# Design review of a minibinder against ribonuclease VapC

The target was ribonuclease VapC from an Omnitrophica bacterium.

Target sequence: MILIDTSVWVEFFRKKGDSLVKDRLEDLITSREAAITGPVIFEILAGARPEEIGTISEVFAFCEDLEFGPDTWVLAGHLFHALREKGKTVPKSDVLIAALSLESKTPLLCRDRHFDMIREFGDRKLRVELI

Starting binder: SEKERFERDFKFQILMAKIAHLRFGDDGDDEELRRIFERFLNYQEKNAEKFGNDDLVEELRKVKREYEDNDIDAREMFDAFYQVLLDFEDKFEK

Computed backbone of the complex, before any changes:
């Protein structure tokens, strides 16, 4: 099971997106190894054209939905404060996604180097694969 | 079951073809259209004997040969592929 960050989905749906990214994500979905979470769903659908929402939602239905528990939200808050104390500014959505990856012990697939920063300055247990 | 897994994977692959058809209507990316077709055909070739899809594979192979022979371009290949999917999906649901 691999948690798929928003940055991977953006490339996946891009008209001329990187075929390595598209192939990897399609393989993960077919093998039932792709996970998604609410913050990612929200970011992708919020940026989608109205006519695309239904089709994109159908793709997400093939993924395992990982849910936030109370401890996940609390971990996200602590993680954000740890980064701020070290002078690191990252989007709150990336912190939420990282917190779920940590709490669920699910490795994260991403294209955004913010997750390397979160691992280094927030929690070194974060498992990140950059594609 | 193996059949249920195949049916799910088939639905997902059809969904990917529908997305490409929707997004790449008149100005599709040739490489992306070819990628989607080849992924679908390769999956079906691997599974055809188990699930009775030999007719589908033969129709897709015909489309592939026409494309490789330069009788049709990538857009024409994808349109032919998409029509084969629609015809097969309709027949399968009955």
């Amino acid at each position: 099971m691999i948690l798929i960050d928003t940055s991977v989905w953006v490339e996946f749906f891009r008209k001329k997106g990187d075929s390595l990214v598209k192939d990897r994500l399609e393989d993960l979905i077919t093998s039932r190894e792709a996970a998604i979470t609410g913050p990612v769903i929200f970011e992708i659908l919020a940026g989608a054209r109205p006519e695309e929402i239904g089709t994109i939602s159908e793709v997400f239905a093939f993924c395992e939905d990982l849910e936030f528990g109370p401890d996940t939200w609390v971990l996200a808050g602590h993680l954000f404060h740890a980064l701020r104390e070290k002078g690191k500014t990252v989007p709150k959505s990336d912190v939420l996604i990282a917190a779920l990856s940590l709490e669920s012990k699910t490795p994260l697939l991403c294209r955004d180097r913010h997750f390397d920063m979160i691992r280094e300055f927030g929690d070194r247990k974060l498992r990140v694969e950059l594609i | 079951s193996e059949k249920e897994r195949f049916e799910r994977d088939f639905k997902f692959q059809i969904l990917m073809a529908k997305i490409a058809h929707l997004r790449f209507g008149d100005d599709g990316d040739d490489e992306e259209l070819r990628r989607i077709f080849e992924r679908f055909l390769n999956y079906q070739e691997k599974n055809a004997e188990k699930f009775g899809n030999d007719d589908l594979v033969e129709e897709l192979r015909k489309v592939k040969r026409e494309y490789e022979d330069n009788d049709i371009d990538a857009r024409e290949m994808f349109d032919a592929f998409y029509q084969v999917l629609l015809d097969f999906e309709d027949k399968f649901e009955k």

However believable they seem, all structures and binding effects described here were computed, not measured.

Mutant 1. The swap p.Arg39His was predicted to destabilize the complex severely compared with the starting design. On binder helix 2, Arg39 had formed salt bridges with target Asp23, Glu26 and Asp27, whereas the mutant could not be placed reliably on the target. Histidine, shorter and mostly uncharged, was probably a poor partner for this acidic patch. The starting design remained the current lead.

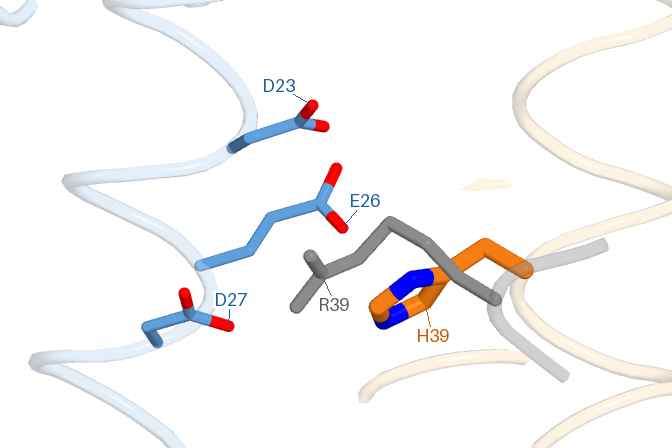
The swap p.Arg39His, with the old side chain in gray, the new one in orange, and target Asp23, Glu26 and Asp27 in blue. Only one of the repeated predictions is pictured each time, with dashes for its possible hydrogen bonds; the text counts only contacts that most of the models share.

Mutant 2. With p.Arg23Trp + p.Arg39Gln, the modelled interaction got much weaker. Arg23, on binder helix 1, had rested against target Phe13, hydrogen-bonded to its backbone and paired with target Glu52. Both swaps removed a positive charge facing acidic residues, and no dependable binding mode emerged, so their effects could not be separated.

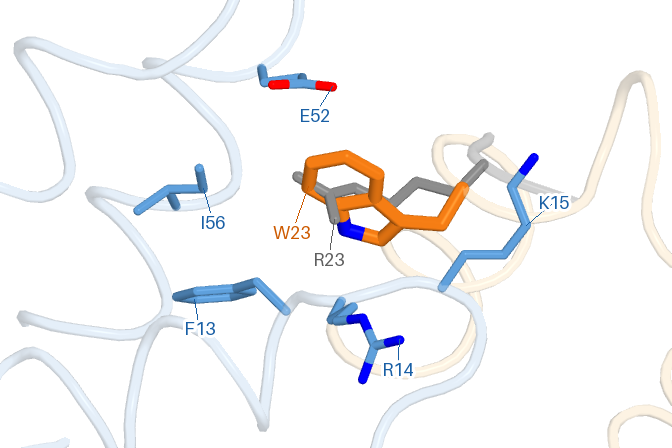
The swap p.Arg23Trp with target Phe13, Arg14, Lys15, Glu52 and Ile56.

Mutant 3. The pair p.Ile19Val + p.Arg39Phe was predicted to be very harmful. Valine shortened a helix 1 side chain that had touched target Thr55, while phenylalanine offered no charge to the acidic patch. The binder's position became uncertain. Loss of binder Arg39 was again a likely cause, although the valine was not tested alone.

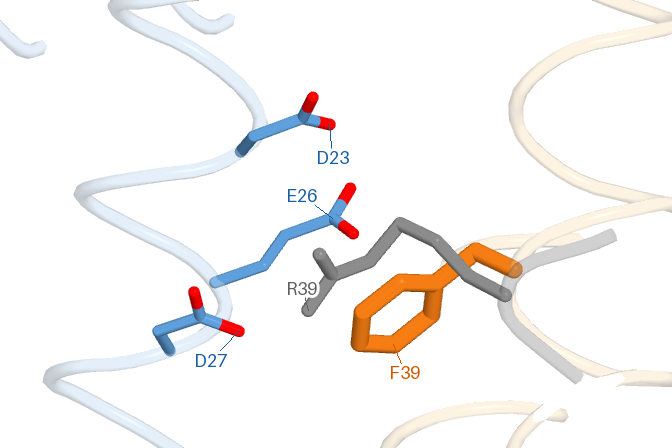
The swap p.Arg39Phe beside target Asp23, Glu26 and Asp27.

Mutant 4. The design carrying p.Arg5Ala + p.Glu32Arg was expected to be a far weaker binder. Alanine removed a helix 1 positive charge near target Arg32. On helix 2, the new arginine traded binder Glu32's salt bridge with target Lys22 for bridges to target Asp23 and Glu26. Binder Phe24 also lost its packing against target Lys15, and binder Asp27 its backbone hydrogen bond to that lysine. Another arginine beside binder Arg35 and Arg39 may have crowded the acidic patch and shifted the binder, but neither swap was isolated.

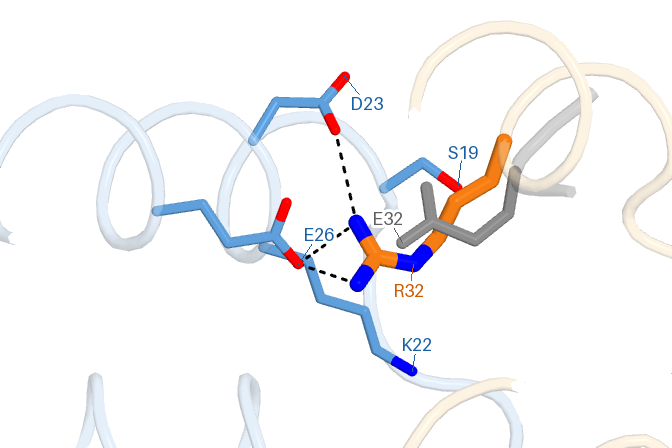
The swap p.Glu32Arg with target Ser19, Lys22, Asp23 and Glu26, the old binder superimposed on the new pose.

Mutant 5. With p.Asp9Tyr, the modelled interaction got weaker. Asp9, on binder helix 1, had only grazed target Thr30, and tyrosine made fuller contact. Binder Phe12 also reached Thr30, binder Ile19 met target Phe13, and target Glu26 gained a hydrogen bond from binder Gln13 while losing touch with binder Met16. These mostly favorable-looking changes did not explain the outcome.

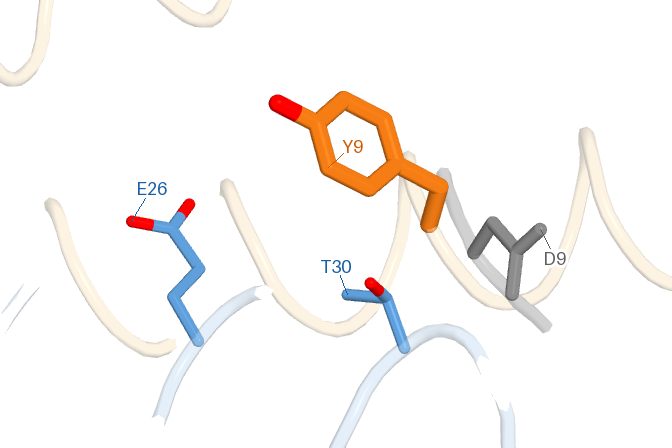
The swap p.Asp9Tyr near target Glu26 and Thr30.

Mutant 6. On its own, p.Met16Phe was predicted to destabilize the complex greatly. Met16, on binder helix 1, had fitted against target Phe12 and Glu26, and with phenylalanine no trustworthy arrangement of the chains was found. A space suited to flexible methionine apparently could not take a bulky, rigid phenyl ring.

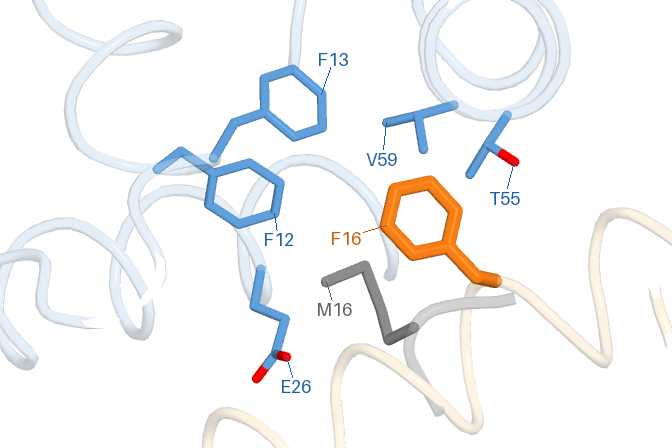
The swap p.Met16Phe among target Phe12, Phe13, Glu26, Thr55 and Val59.

Mutant 7. Combining p.Phe12Met + p.Asp27Tyr was predicted to be highly harmful. Binder Phe12, on helix 1, had covered target Glu26, Ile29 and Phe62, while Asp27 in the binder's loop had held target Lys15 through a salt bridge and a backbone hydrogen bond. The mutant had no well-defined placement, which could have reflected the missing ring, the missing charge or both.

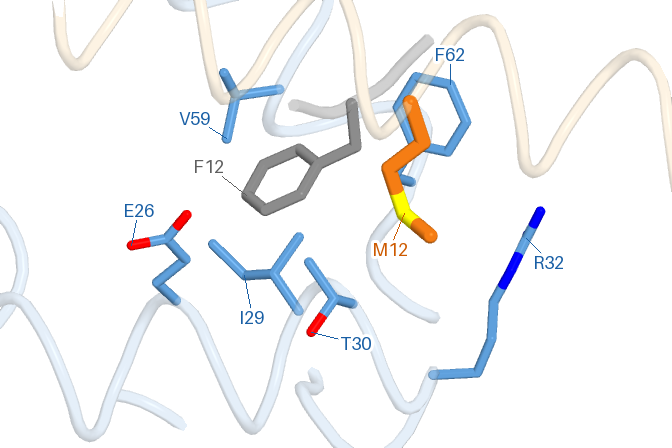
The binder swap p.Phe12Met with target Glu26, Ile29, Thr30, Arg32, Val59 and Phe62.

Mutant 8. The swap p.Arg35Leu was expected to give a weaker binder. Arg35, on binder helix 2, had lain along target Ser19, Lys22 and Asp23 and formed salt bridges with Asp23 and Glu26. Leucine made no lasting contact with the target, and new helix 1 contacts with target Thr30 and Glu26 did not compensate. This polar surface seemed to need arginine's reach and charge.

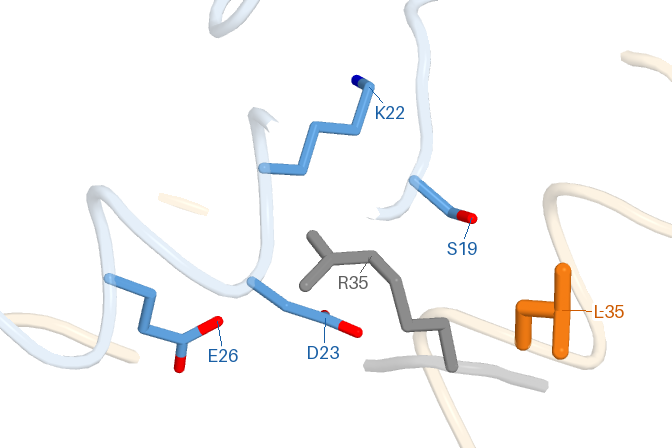
The swap p.Arg35Leu beside target Ser19, Lys22, Asp23 and Glu26.

Mutant 9. Together, p.Phe12Val + p.Glu31Asp were predicted to destabilize the complex. Valine still met target Ile29 and Phe62 and added Thr30, but no longer reached Glu26. Binder position 31, on helix 2, had no persistent target contact with either acid. The smaller side chain at position 12 was therefore the likelier cause, though aspartate also tends to suit helices less well than glutamate.

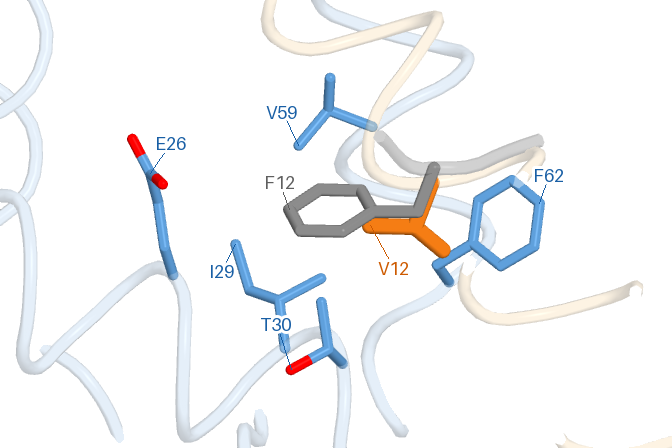
The binder swap p.Phe12Val with target Glu26, Ile29, Thr30, Val59 and Phe62.

Mutant 10. The pair p.Phe12Trp + p.Leu15Ser was predicted to destabilize the complex sharply. These helix 1 neighbors had shared target Phe62, with binder Leu15 also lying against target Glu58 and Val59. The mutant found no convincing fit. Tryptophan may have been too large, serine too small and polar, or both.

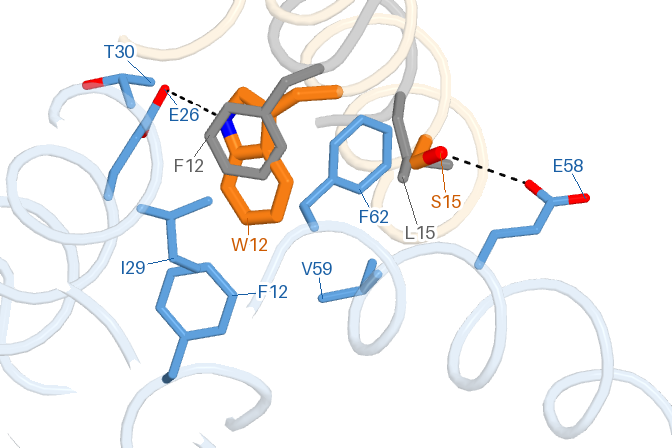
The binder swaps p.Phe12Trp + p.Leu15Ser with target Phe12, Glu26, Ile29, Thr30, Glu58, Val59 and Phe62.

Mutant 11. After p.Arg8His + p.Arg39Phe, the modelled interaction got far weaker. Arg8, on binder helix 1, had hydrogen-bonded to the backbone of target Ile29 and Phe62 and leaned on target Arg32 and Phe62. No reliable complex was obtained. Every earlier mutant lacking binder Arg39 had fared similarly, so histidine's share was unclear.

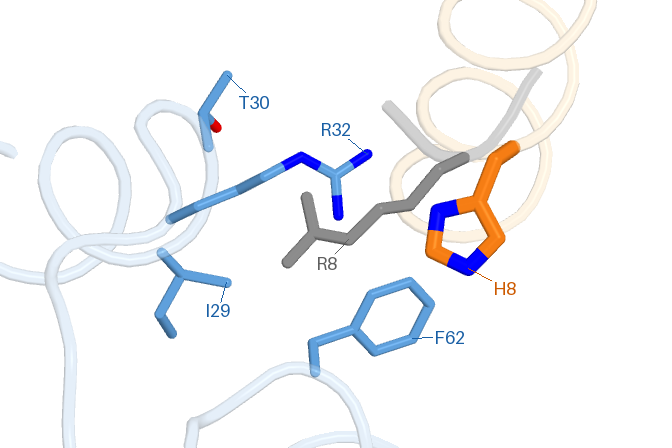
The swap p.Arg8His with target Ile29, Thr30, Arg32 and Phe62, the mutant superimposed on the earlier design's pose.

Mutant 12. The swap p.Glu31Val was predicted to be harmless, with no clear benefit. Binder Glu31 had not steadily engaged the target, and valine merely brushed target Ser19, suggesting a tolerant rim position. The swap was not kept.

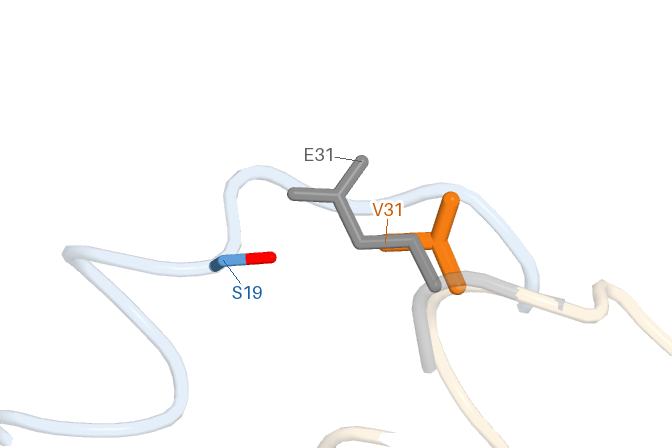
The swap p.Glu31Val near target Ser19.

Mutant 13. With p.Phe12Tyr + p.Arg39Ile, the design was expected to be a much weaker binder. Tyrosine added a hydroxyl to a ring that had faced hydrophobic target Ile29 and Phe62, and isoleucine could not pair with the acidic patch. The binding geometry was unresolved, and the loss of binder Arg39 prevented a separate verdict on tyrosine.

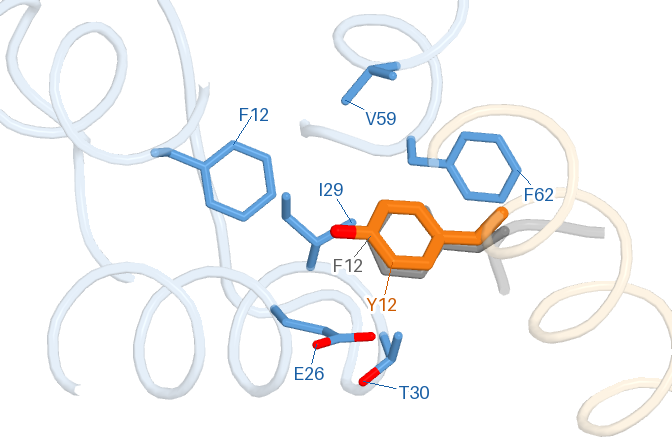
The binder swap p.Phe12Tyr among target Phe12, Glu26, Ile29, Thr30, Val59 and Phe62.

Mutant 14. The single swap p.Asp9Val was predicted to stabilize the complex. Valine settled against target Thr30, which aspartate had hardly reached. Binder Phe12 also met Thr30, and binder Arg23 gained a backbone hydrogen bond to target Lys15. Unlike tyrosine, valine preserved binder Met16's contact with target Glu26, suggesting that a compact nonpolar group fitted with less disturbance. This mutant became the current lead.

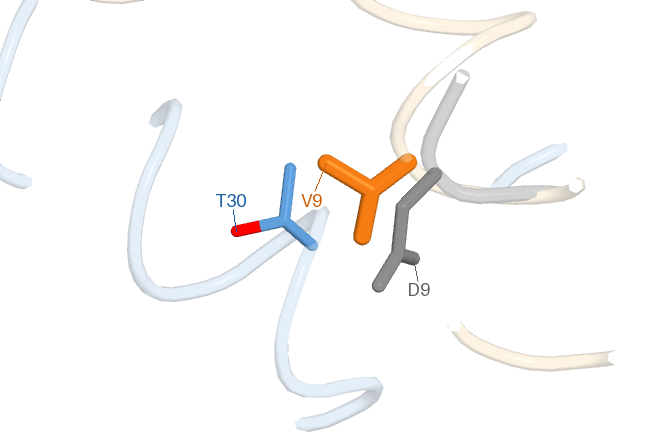
The swap p.Asp9Val beside target Thr30.

Mutant 15. Added to the current lead, p.Lys11Glu + p.Phe12Met was predicted to be harmful. Binder position 11, on helix 1, only skimmed target Phe62 with either charge. Methionine gained target Phe12 and Val59 but lost Glu26 and Phe62, and binder Arg8 lost its hydrogen bond to the Phe62 backbone. The missing ring was a plausible cause, though the charge reversal could have contributed.

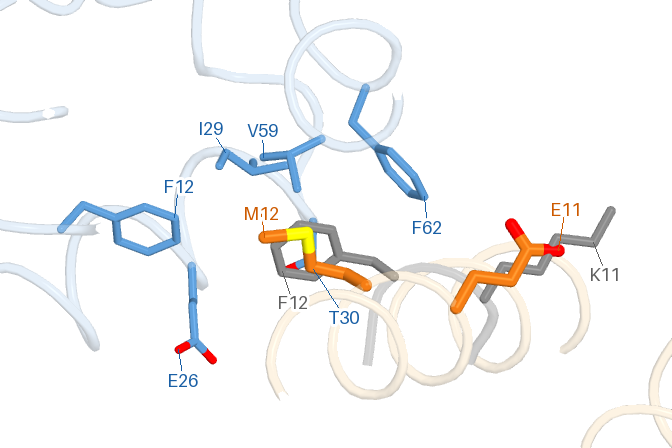
The binder swaps p.Lys11Glu + p.Phe12Met with target Phe12, Glu26, Ile29, Thr30, Val59 and Phe62.

Mutant 16. With p.Arg8Lys, the modelled interaction got weaker. Lysine lost binder Arg8's hydrogen bonds to the backbone of target Ile29, Thr30 and Phe62, along with its packing against target Arg32 and Phe62. It stayed near that positively charged Arg32, presumably keeping the repulsion without the compensating contacts.

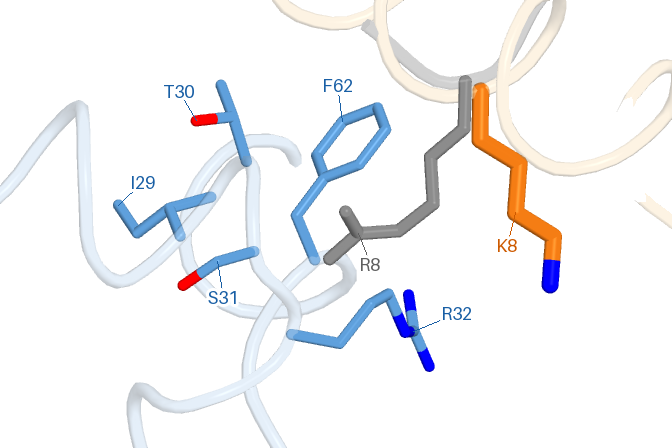
The swap p.Arg8Lys with target Ile29, Thr30, Ser31, Arg32 and Phe62.

Mutant 17. The combination p.Met16His + p.Asp29Gln was expected to give a weaker binder. Histidine kept methionine's contacts with target Phe12 and Glu26, while binder loop residue 29 moved from target Lys16 to Lys15. Binder Arg23 lost its packing against target Phe13 and its hydrogen bond to Lys15. Either a rigid polar ring at position 16 or the loss of an acid near the lysines could have been responsible.

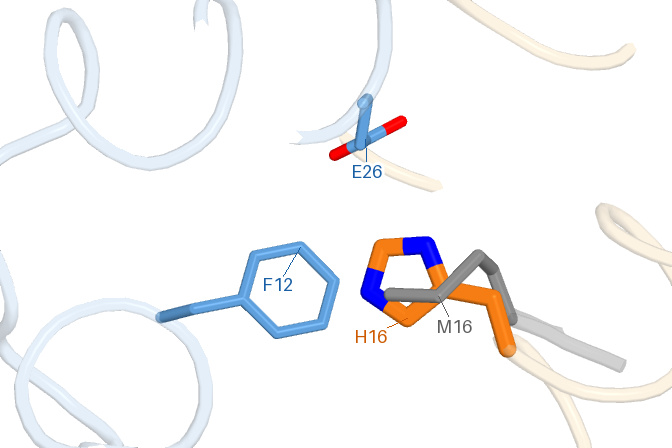
The swap p.Met16His beside target Phe12 and Glu26.

Mutant 18. The pair p.Arg8Phe + p.Arg23Trp was predicted to be helpful. Binder Phe8 gave up arginine's hydrogen bonds but still lay against target Arg32 and Phe62, now without the like charge. Binder Trp23 exchanged hydrogen bonds and a salt bridge for packing across target Phe13, Glu52, Thr55 and Ile56, and removed a positive charge near target Arg49. Binder Lys11 also closed onto target Phe62. Aromatic packing and reduced repulsion probably outweighed the lost bonds, though neither swap could be credited alone. The result also suggested that p.Arg39Gln had been the main problem in mutant 2. Both new aromatic residues were kept.

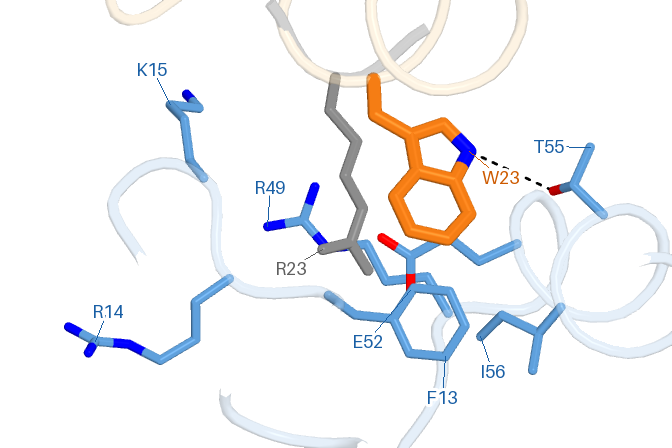
The swap p.Arg23Trp with target Phe13, Arg14, Lys15, Arg49, Glu52, Thr55 and Ile56.

The best design carried p.Arg8Phe + p.Asp9Val + p.Arg23Trp and was expected to be a much stronger binder than the starting design, with a confidently modelled interface.

Final binder: SEKERFEFVFKFQILMAKIAHLWFGDDGDDEELRRIFERFLNYQEKNAEKFGNDDLVEELRKVKREYEDNDIDAREMFDAFYQVLLDFEDKFEK

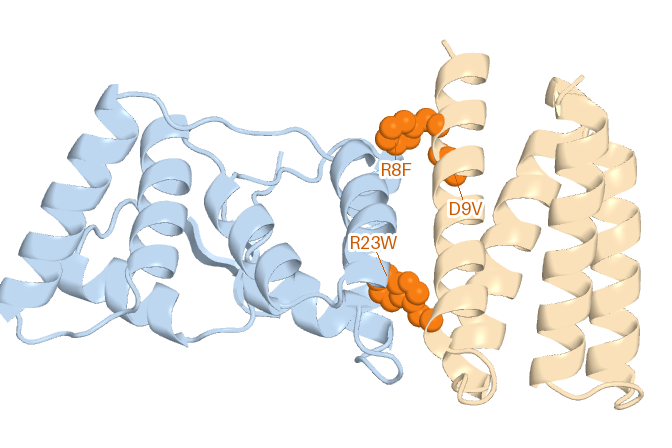
The whole final complex, with the target in pale blue, the binder in pale orange and the side chains that differ from the start as orange spheres.

The predictions favored a largely nonpolar face on binder helix 1. Its Phe8, Phe12 and Leu15 surrounded target Phe62, compact Val9 met target Thr30, flexible Met16 met target Phe12, and Ile19 and Trp23 covered the area around target Thr55. On helix 2 they favored complementary charges, with binder Arg35 and Arg39 facing the acidic patch of target Asp23, Glu26 and Asp27, and binder Glu32 facing target Lys22.

They argued most consistently against replacing binder Arg39. Single swaps also disfavored leucine at binder position 35, phenylalanine at 16, tyrosine at 9 and lysine at 8. Every mutant that replaced binder Phe12 was predicted to bind more weakly, although each carried a second swap.